# Fitting a minibinder to a DUF1828 protein

Our target is a DUF1828 domain-containing protein from Streptosporangiaceae, and our binder is a helical miniprotein of 77 residues. Every structure and binding outcome here is computed rather than measured.

Target sequence: MIEIDGPFYRVSESGFEMLIPRWEGYEPETAEEADATIVFPDGSRRYATFMTLDVVRRIMDKDVRTGESLGGRYFWCSDLIIIRDVGFESMAAVIRDLISSGDIEGACGLLDPLDGDDEEIEIRRS

Starting binder: MLERALRIIAESANKRFKRSEESAFIFFIMPVNYLLKDLGLKPLLSEEDYEEIFKNGKDQVKRLVKELKERINKKLQ

Structure prediction before any mutation:
């Protein structure tokens, strides 16, 4: 199930959810890339960067123009999963398969716990 | 909740910064502006703020997250 949750799309699955930052014009059905935080029932979090080959190519072409990455000679991205089919349902299916195969830990890096690393925010009522 | 959302956005932006300053900018600023819009707030960041993010990366993201938390707290008073 895909819901809007403030600055995220939330993709709810059996055994995990994905939180994906959203912006205007970014739609779950046609998304060609996503930066996904994967949240498990025990509260642990892992990261996946989904991209189609077209997205990778467009970034590398841009790097040729800007001189980044040795003028576009390589592409590197942590926790990269290259997908053929666009959309969040395709991405969720990939995560389900990686869990089933036991490859999720190799494919998706463990994120630090949220507590203790950020400055605190206090919500106050006047 | 709100703190968690800003932290998750900052994590994504920090990962993207190592690949492209433009990408990091989009992944931090655009979702944060959406959050501000949902709360009825004007976009926080000026053109100069964007330039500062490009120059200083992760440290500026942390500073902007703190500033945004303070602004949001004032709204919720």

Binder helix 1 lays Ala5, Ile8 and Ile9 against target Phe8, while its Glu11, Lys15 and Arg16 form salt bridges. Helix 2 covers target Pro7, Pro21, Arg22 and Trp23. Each variant is made from, and compared with, the best design so far, called the parent sequence.

## The contact helices and their flank

Problem: Is A5L/R16L, in helix 1, likely to hurt the interaction?

Solution: Yes, predicted binding weakens. Ala5 rests on target Phe8, and Arg16 pairs with target Glu33 and Asp35, but the variant cannot be placed reliably. Crowding or lost charge pairing could be responsible.

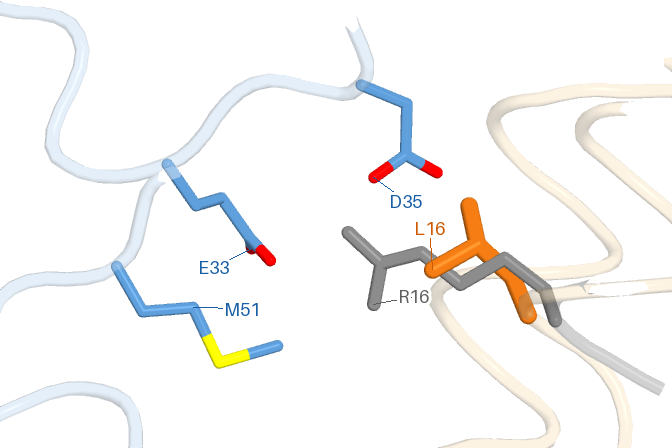
R16L near target Glu33, Asp35 and Met51, with the old side chain gray, the new orange and target residues blue. Throughout, dashed lines are the polar contacts of just the one model drawn; only those that persist from model to model count as bonds in the text.

Problem: Should E3I/L76E count as a gain-of-binding variant?

Solution: No, it is predicted to be neutral. Position 3 trades packing against target Ile121 for a brush with target Asp117. Position 76, in helix 4, makes no lasting contact either way.

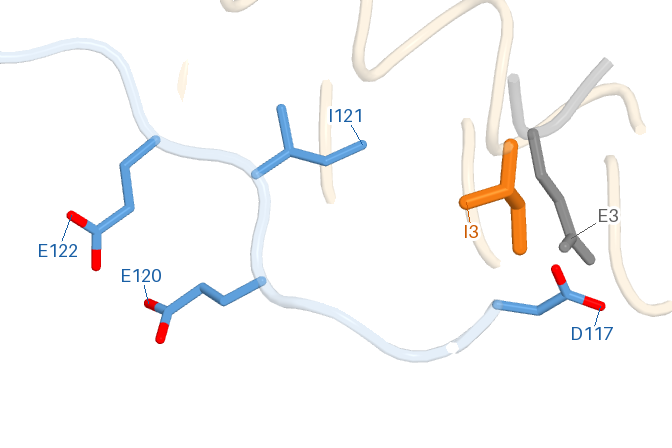
E3I near target Asp117 and Ile121.

Problem: Suppose we might order F27Y, in helix 2. Does it bind better or worse?

Solution: Neither, by prediction. Tyrosine keeps the aromatic packing on target Trp23 and also reaches target Asp35, without evident benefit.

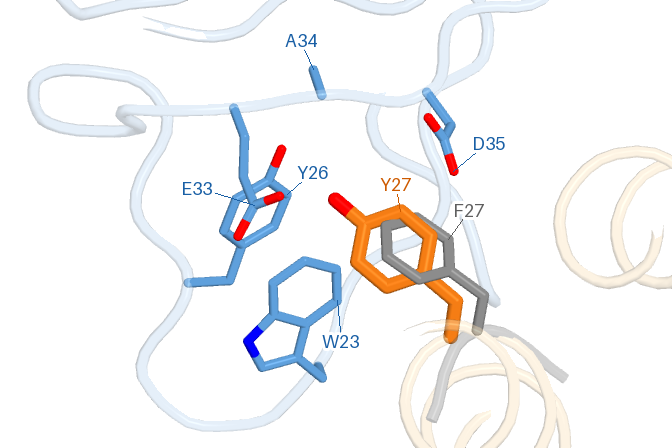
F27Y near target Trp23 and Asp35.

Problem: Would K66E, in helix 4, harm binding?

Solution: No, modelled binding holds level. Lysine has no stable partner and glutamate only grazes target Glu120, so charge probably matters little here.

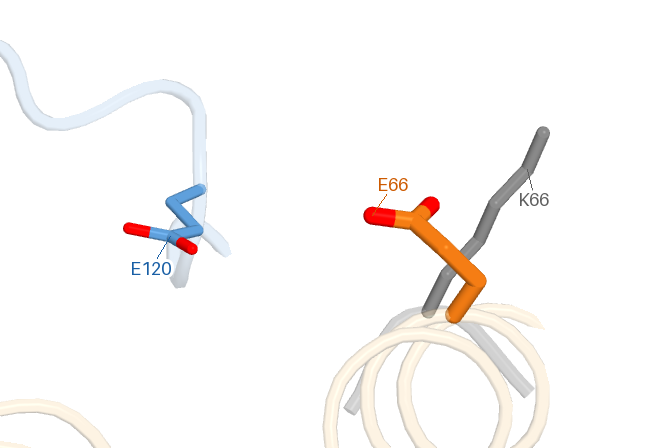
K66E near target Glu120, with the old binder laid onto the new pose.

Problem: Does E3S/Y34E gain binding?

Solution: No, the prediction is about the same. Ser3 still meets target Ile121. On helix 2, Glu34 stays against target Trp23 and exchanges packing on target Arg22 for a salt bridge, possibly an even trade.

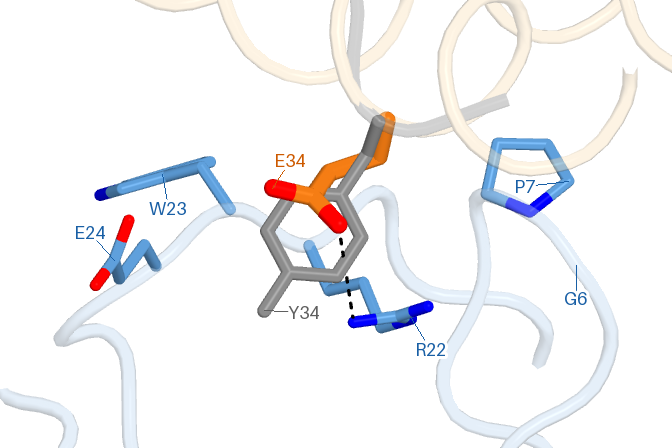
Y34E near target Arg22 and Trp23.

Problem: Does Y34I bind better or worse than the parent sequence?

Solution: Better, by prediction, and we carry it forward. Isoleucine meets target Arg22 and Trp23 just as tyrosine does, so the contacts do not explain the gain. A compact hydrophobic side chain may simply fit better.

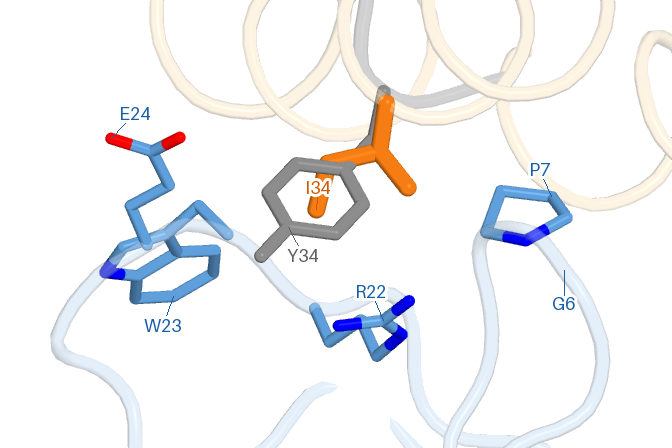
Y34I near target Pro7, Arg22 and Trp23.

## Along helices 1 and 2

Problem: Is L6S/N14I, in helix 1, likely to hurt?

Solution: Yes, computed binding drops, leaving no dependable pose. Leu6 skims target Ile121, while Asn14 hydrogen-bonds to the backbone of target Glu122 and Arg124. An isoleucine side chain cannot make such bonds, though L6S may also contribute.

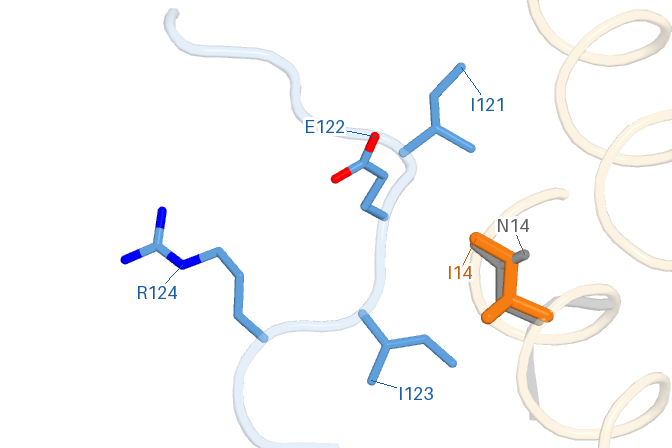
N14I near target Glu122, Ile123 and Arg124.

Problem: Is R19L/F27M/P31I/V65I a gain-of-binding variant?

Solution: No, it is predicted to lose binding, and its placement is uncertain. In the parent sequence, Arg19 lies against target Met51, Phe75 and Cys77. The other three residues meet target Trp23, Pro21 and Ile121, respectively. We cannot single out a cause.

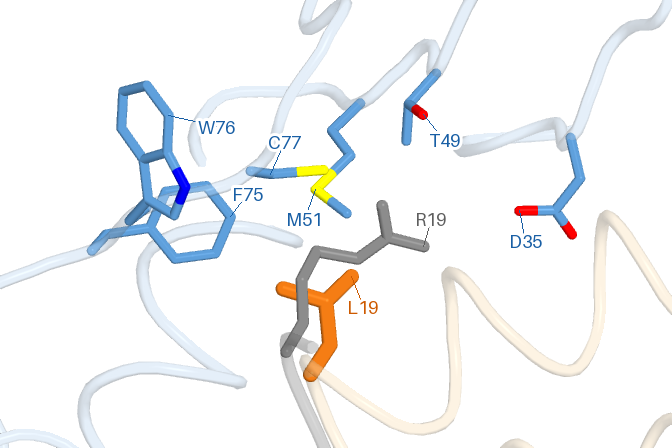
R19L near target Met51, Phe75 and Cys77.

Problem: If we order I9V/A13D, should we expect better or worse binding?

Solution: Far worse, with no convincing modelled complex. Ile9 covers target Pro7 and Phe8, and Ala13 just reaches target Ile123. Valine may underfill the first site, while aspartate may destabilize helix 1 or bury a charge.

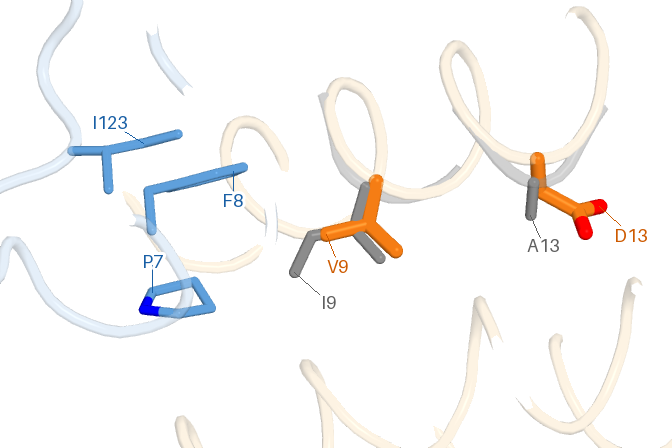
I9V/A13D near target Pro7, Phe8 and Ile123.

Problem: Would A5S/P31T damage the interaction?

Solution: No, it is predicted to help, and both substitutions stay. Positions 5 and 31 still meet target Phe8 and Pro21, respectively, and binder Phe27 now reaches target Pro21 and Asp35. Removing proline may relax helix 2, but neither substitution is tested alone.

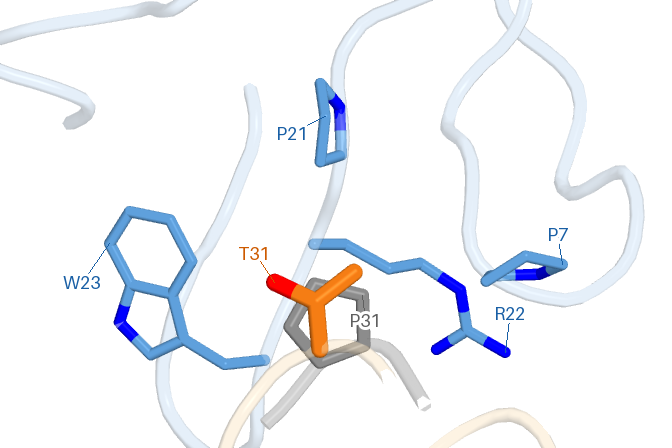
P31T near target Pro21, Arg22 and Trp23.

Problem: Should we call E3S/R4K a gain?

Solution: No, computed binding is level. Lysine lies on target Leu114 as arginine does, suggesting that either long side chain serves. Position 3 goes from no regular contact to grazing target Asp118.

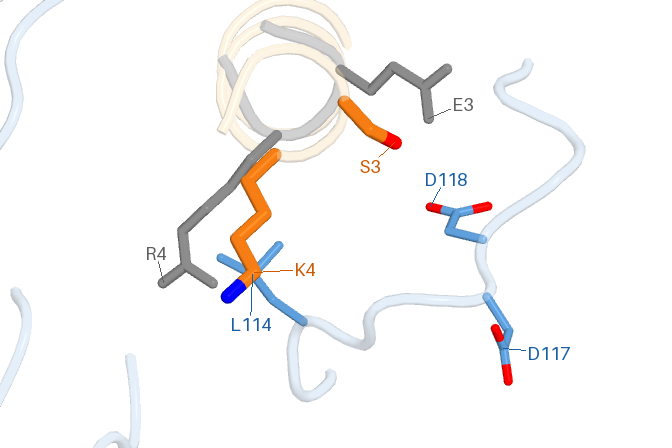
E3S/R4K near target Leu114 and Asp118.

Problem: Is M30D, in helix 2, a better or worse binder?

Solution: Better in the prediction, so it becomes the parent sequence. Methionine leans on target Trp23, whereas aspartate finds no consistent partner. Elsewhere, binder Arg7, Glu11 and Arg16 gain packing while Ser12 and Arg19 lose contacts. The benefit may be indirect, since the local contacts do not explain it.

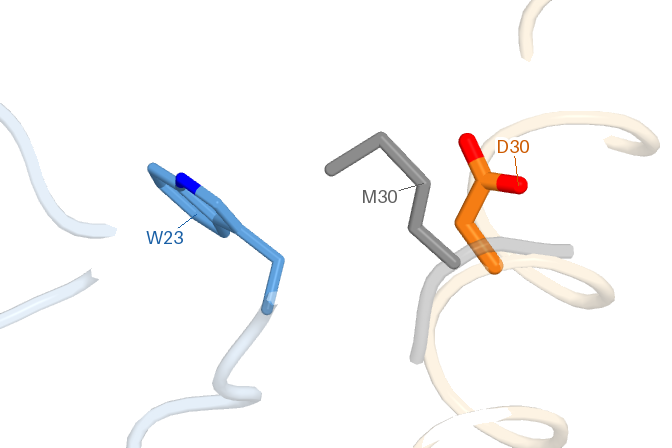
M30D near target Trp23.

Problem: Is A13V/F27W/L41R/K55Q likely to hurt?

Solution: Yes, predicted binding falls sharply, and no reliable pose emerges. Only Phe27 has steady contacts beforehand, with target Pro21 and Asp35. Tryptophan may be too bulky there, or the other substitutions may disturb the binder's fold.

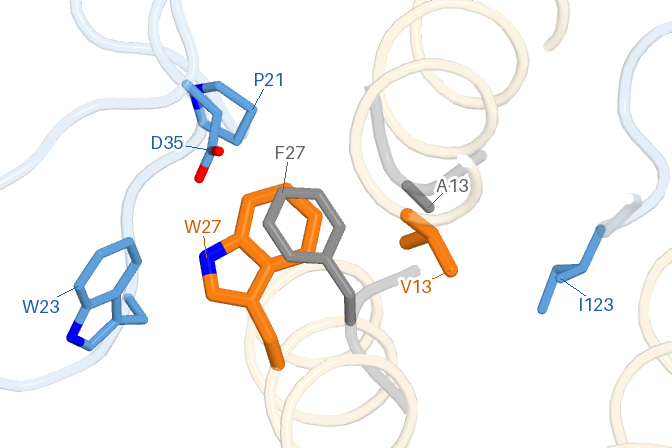
F27W and A13V near target Pro21, Trp23, Asp35 and Ile123.

## The loop after helix 1 and its neighbors

Problem: Does R4K/S12A/S20G/Y50F gain binding?

Solution: Yes, by prediction, and all four are kept. The pose shifts, and Lys4 adds a salt bridge to target Asp115. Ala12 settles on target Asp35, which serine only brushes. In the loop, Gly20 makes a new backbone hydrogen bond to target Lys62, perhaps helped by glycine's flexibility. Position 50 remains off the interface. We cannot apportion the credit.

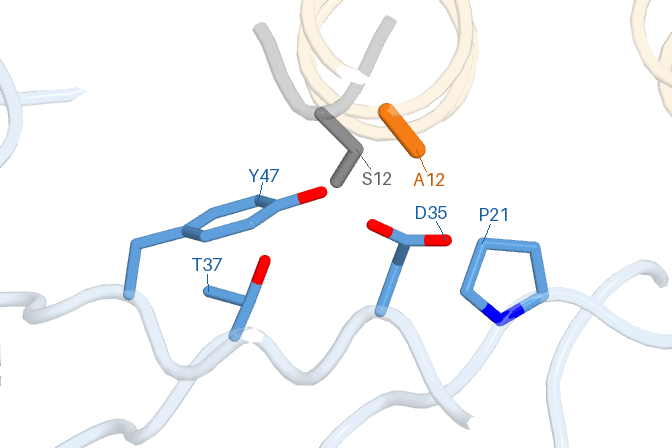
S12A near target Asp35 and Tyr47.

Problem: Before ordering the loop variant E21S, should we expect better or worse binding?

Solution: Far worse, the prediction says. Glu21 rests on target Ile59, despite lying near the like-charged target Glu33. Serine loses that contact, the pose shifts, and binder Lys4 loses its salt bridge. Glutamate's length may help seat the loop.

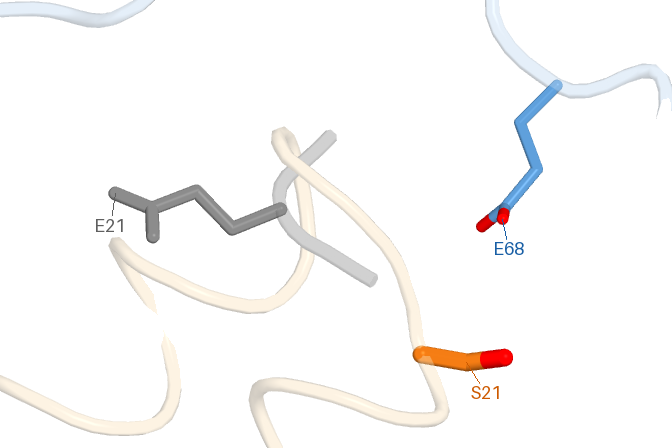
E21S with target Glu68, the old binder laid onto the new pose.

Problem: Would E22D/I34T hurt the interaction?

Solution: Yes, modelled binding declines. Asp22 still meets target Lys62 but loses the salt bridge to target Arg65, plausibly through shorter reach. Thr34 retains target Pro7 but gives up target Arg22. Either loss could matter.

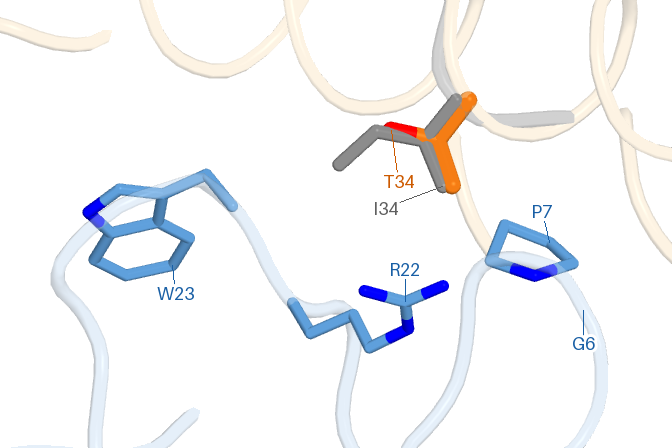
I34T near target Pro7 and Arg22.

Problem: Is I26E/D38Y, in helix 2, a gain-of-binding variant?

Solution: Yes, predicted binding improves, and we keep both. Position 26, previously out of contact, now skims target Trp23, and binder Ser23 and Asp30 come to rest on that residue. Tyr38 meets target Gly6 as aspartate does, perhaps covering it more fully. Their separate contributions are unknown.

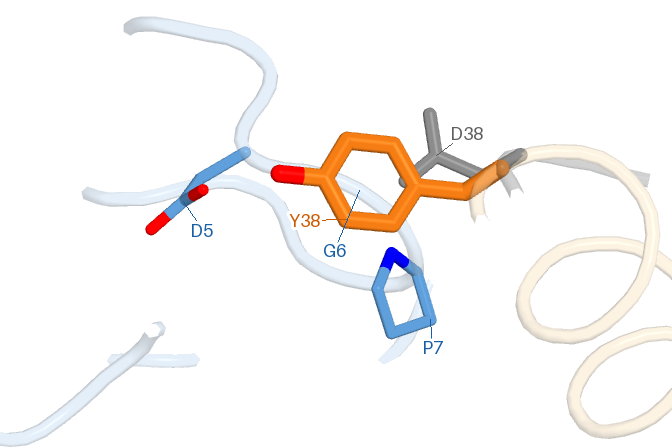
D38Y near target Asp5, Gly6 and Pro7.

Problem: Does S23D, early in helix 2, bind better or worse?

Solution: Neither, as computed. Both side chains touch target Trp23. Aspartate approaches the negative target Glu33, a cost perhaps offset as binder Arg16 regains contact with target Trp23.

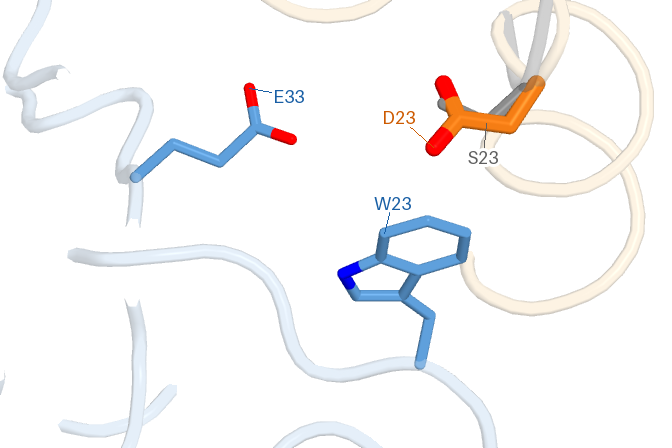
S23D near target Trp23 and Glu33.

Problem: Is E21S/V65A likely to harm binding?

Solution: Yes, expected binding drops. Ser21 again loses target Ile59, while position 65, in helix 4, has no steady contact before or after. Given the result for E21S alone, the loop substitution is the likelier cause.

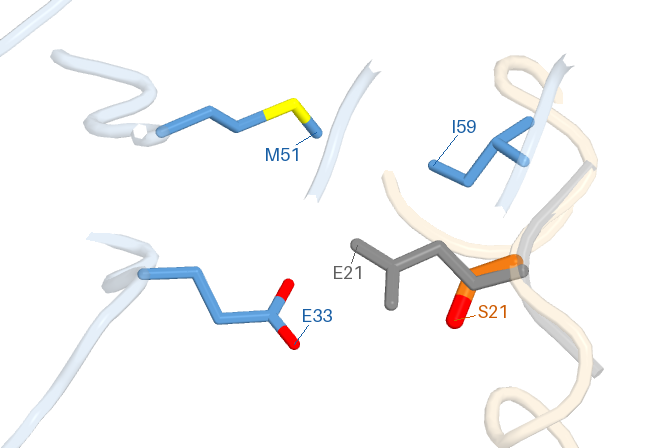
E21S near target Glu33, Met51 and Ile59.

## The whole interface

The best design carries R4K/A5S/S12A/S20G/I26E/M30D/P31T/Y34I/D38Y/Y50F. It is predicted to bind far better than the starting design, with a confidently modelled interface.

Final binder: MLEKSLRIIAEAANKRFKRGEESAFEFFIDTVNILLKYLGLKPLLSEEDFEEIFKNGKDQVKRLVKELKERINKKLQ

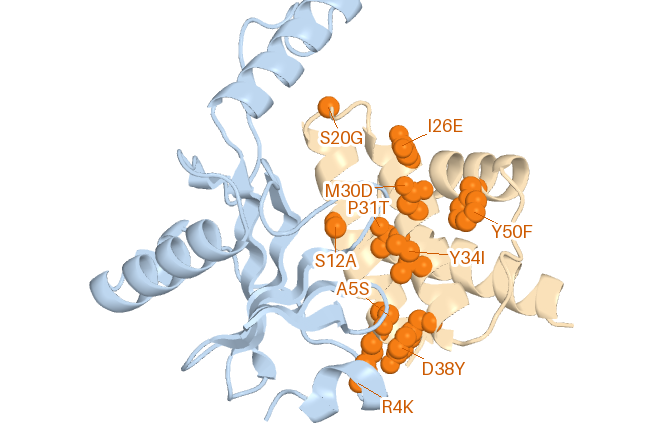
The final complex, with the target pale blue, the binder pale orange and side chains that differ from the start as orange spheres.

What does this target want? On binder helix 1, the predictions favor hydrophobic Ile8 and Ile9 over target Phe8, with small residues at positions 5 and 12. Complementary charges follow: Glu11 pairs with target Arg45, Lys15 with target Asp79, and Arg16 and Arg19 with target Glu33 and Asp35.

In the binder's loop, they favor Gly20 followed by two glutamates, long enough to reach target Ile59 and Arg65. On helix 2, they favor an aromatic Phe27, short polar Asp30 and Thr31, and a compact hydrophobic Ile34 along target Pro21 to Glu24, with Tyr38 over target Gly6.

The clearest substitution to avoid is serine for binder Glu21. More tentatively, because these changes come in combinations, the predictions discourage replacing binder Arg16 or Arg19 with leucine, trimming Ile9, Glu22 or Ile34, and enlarging Ala13.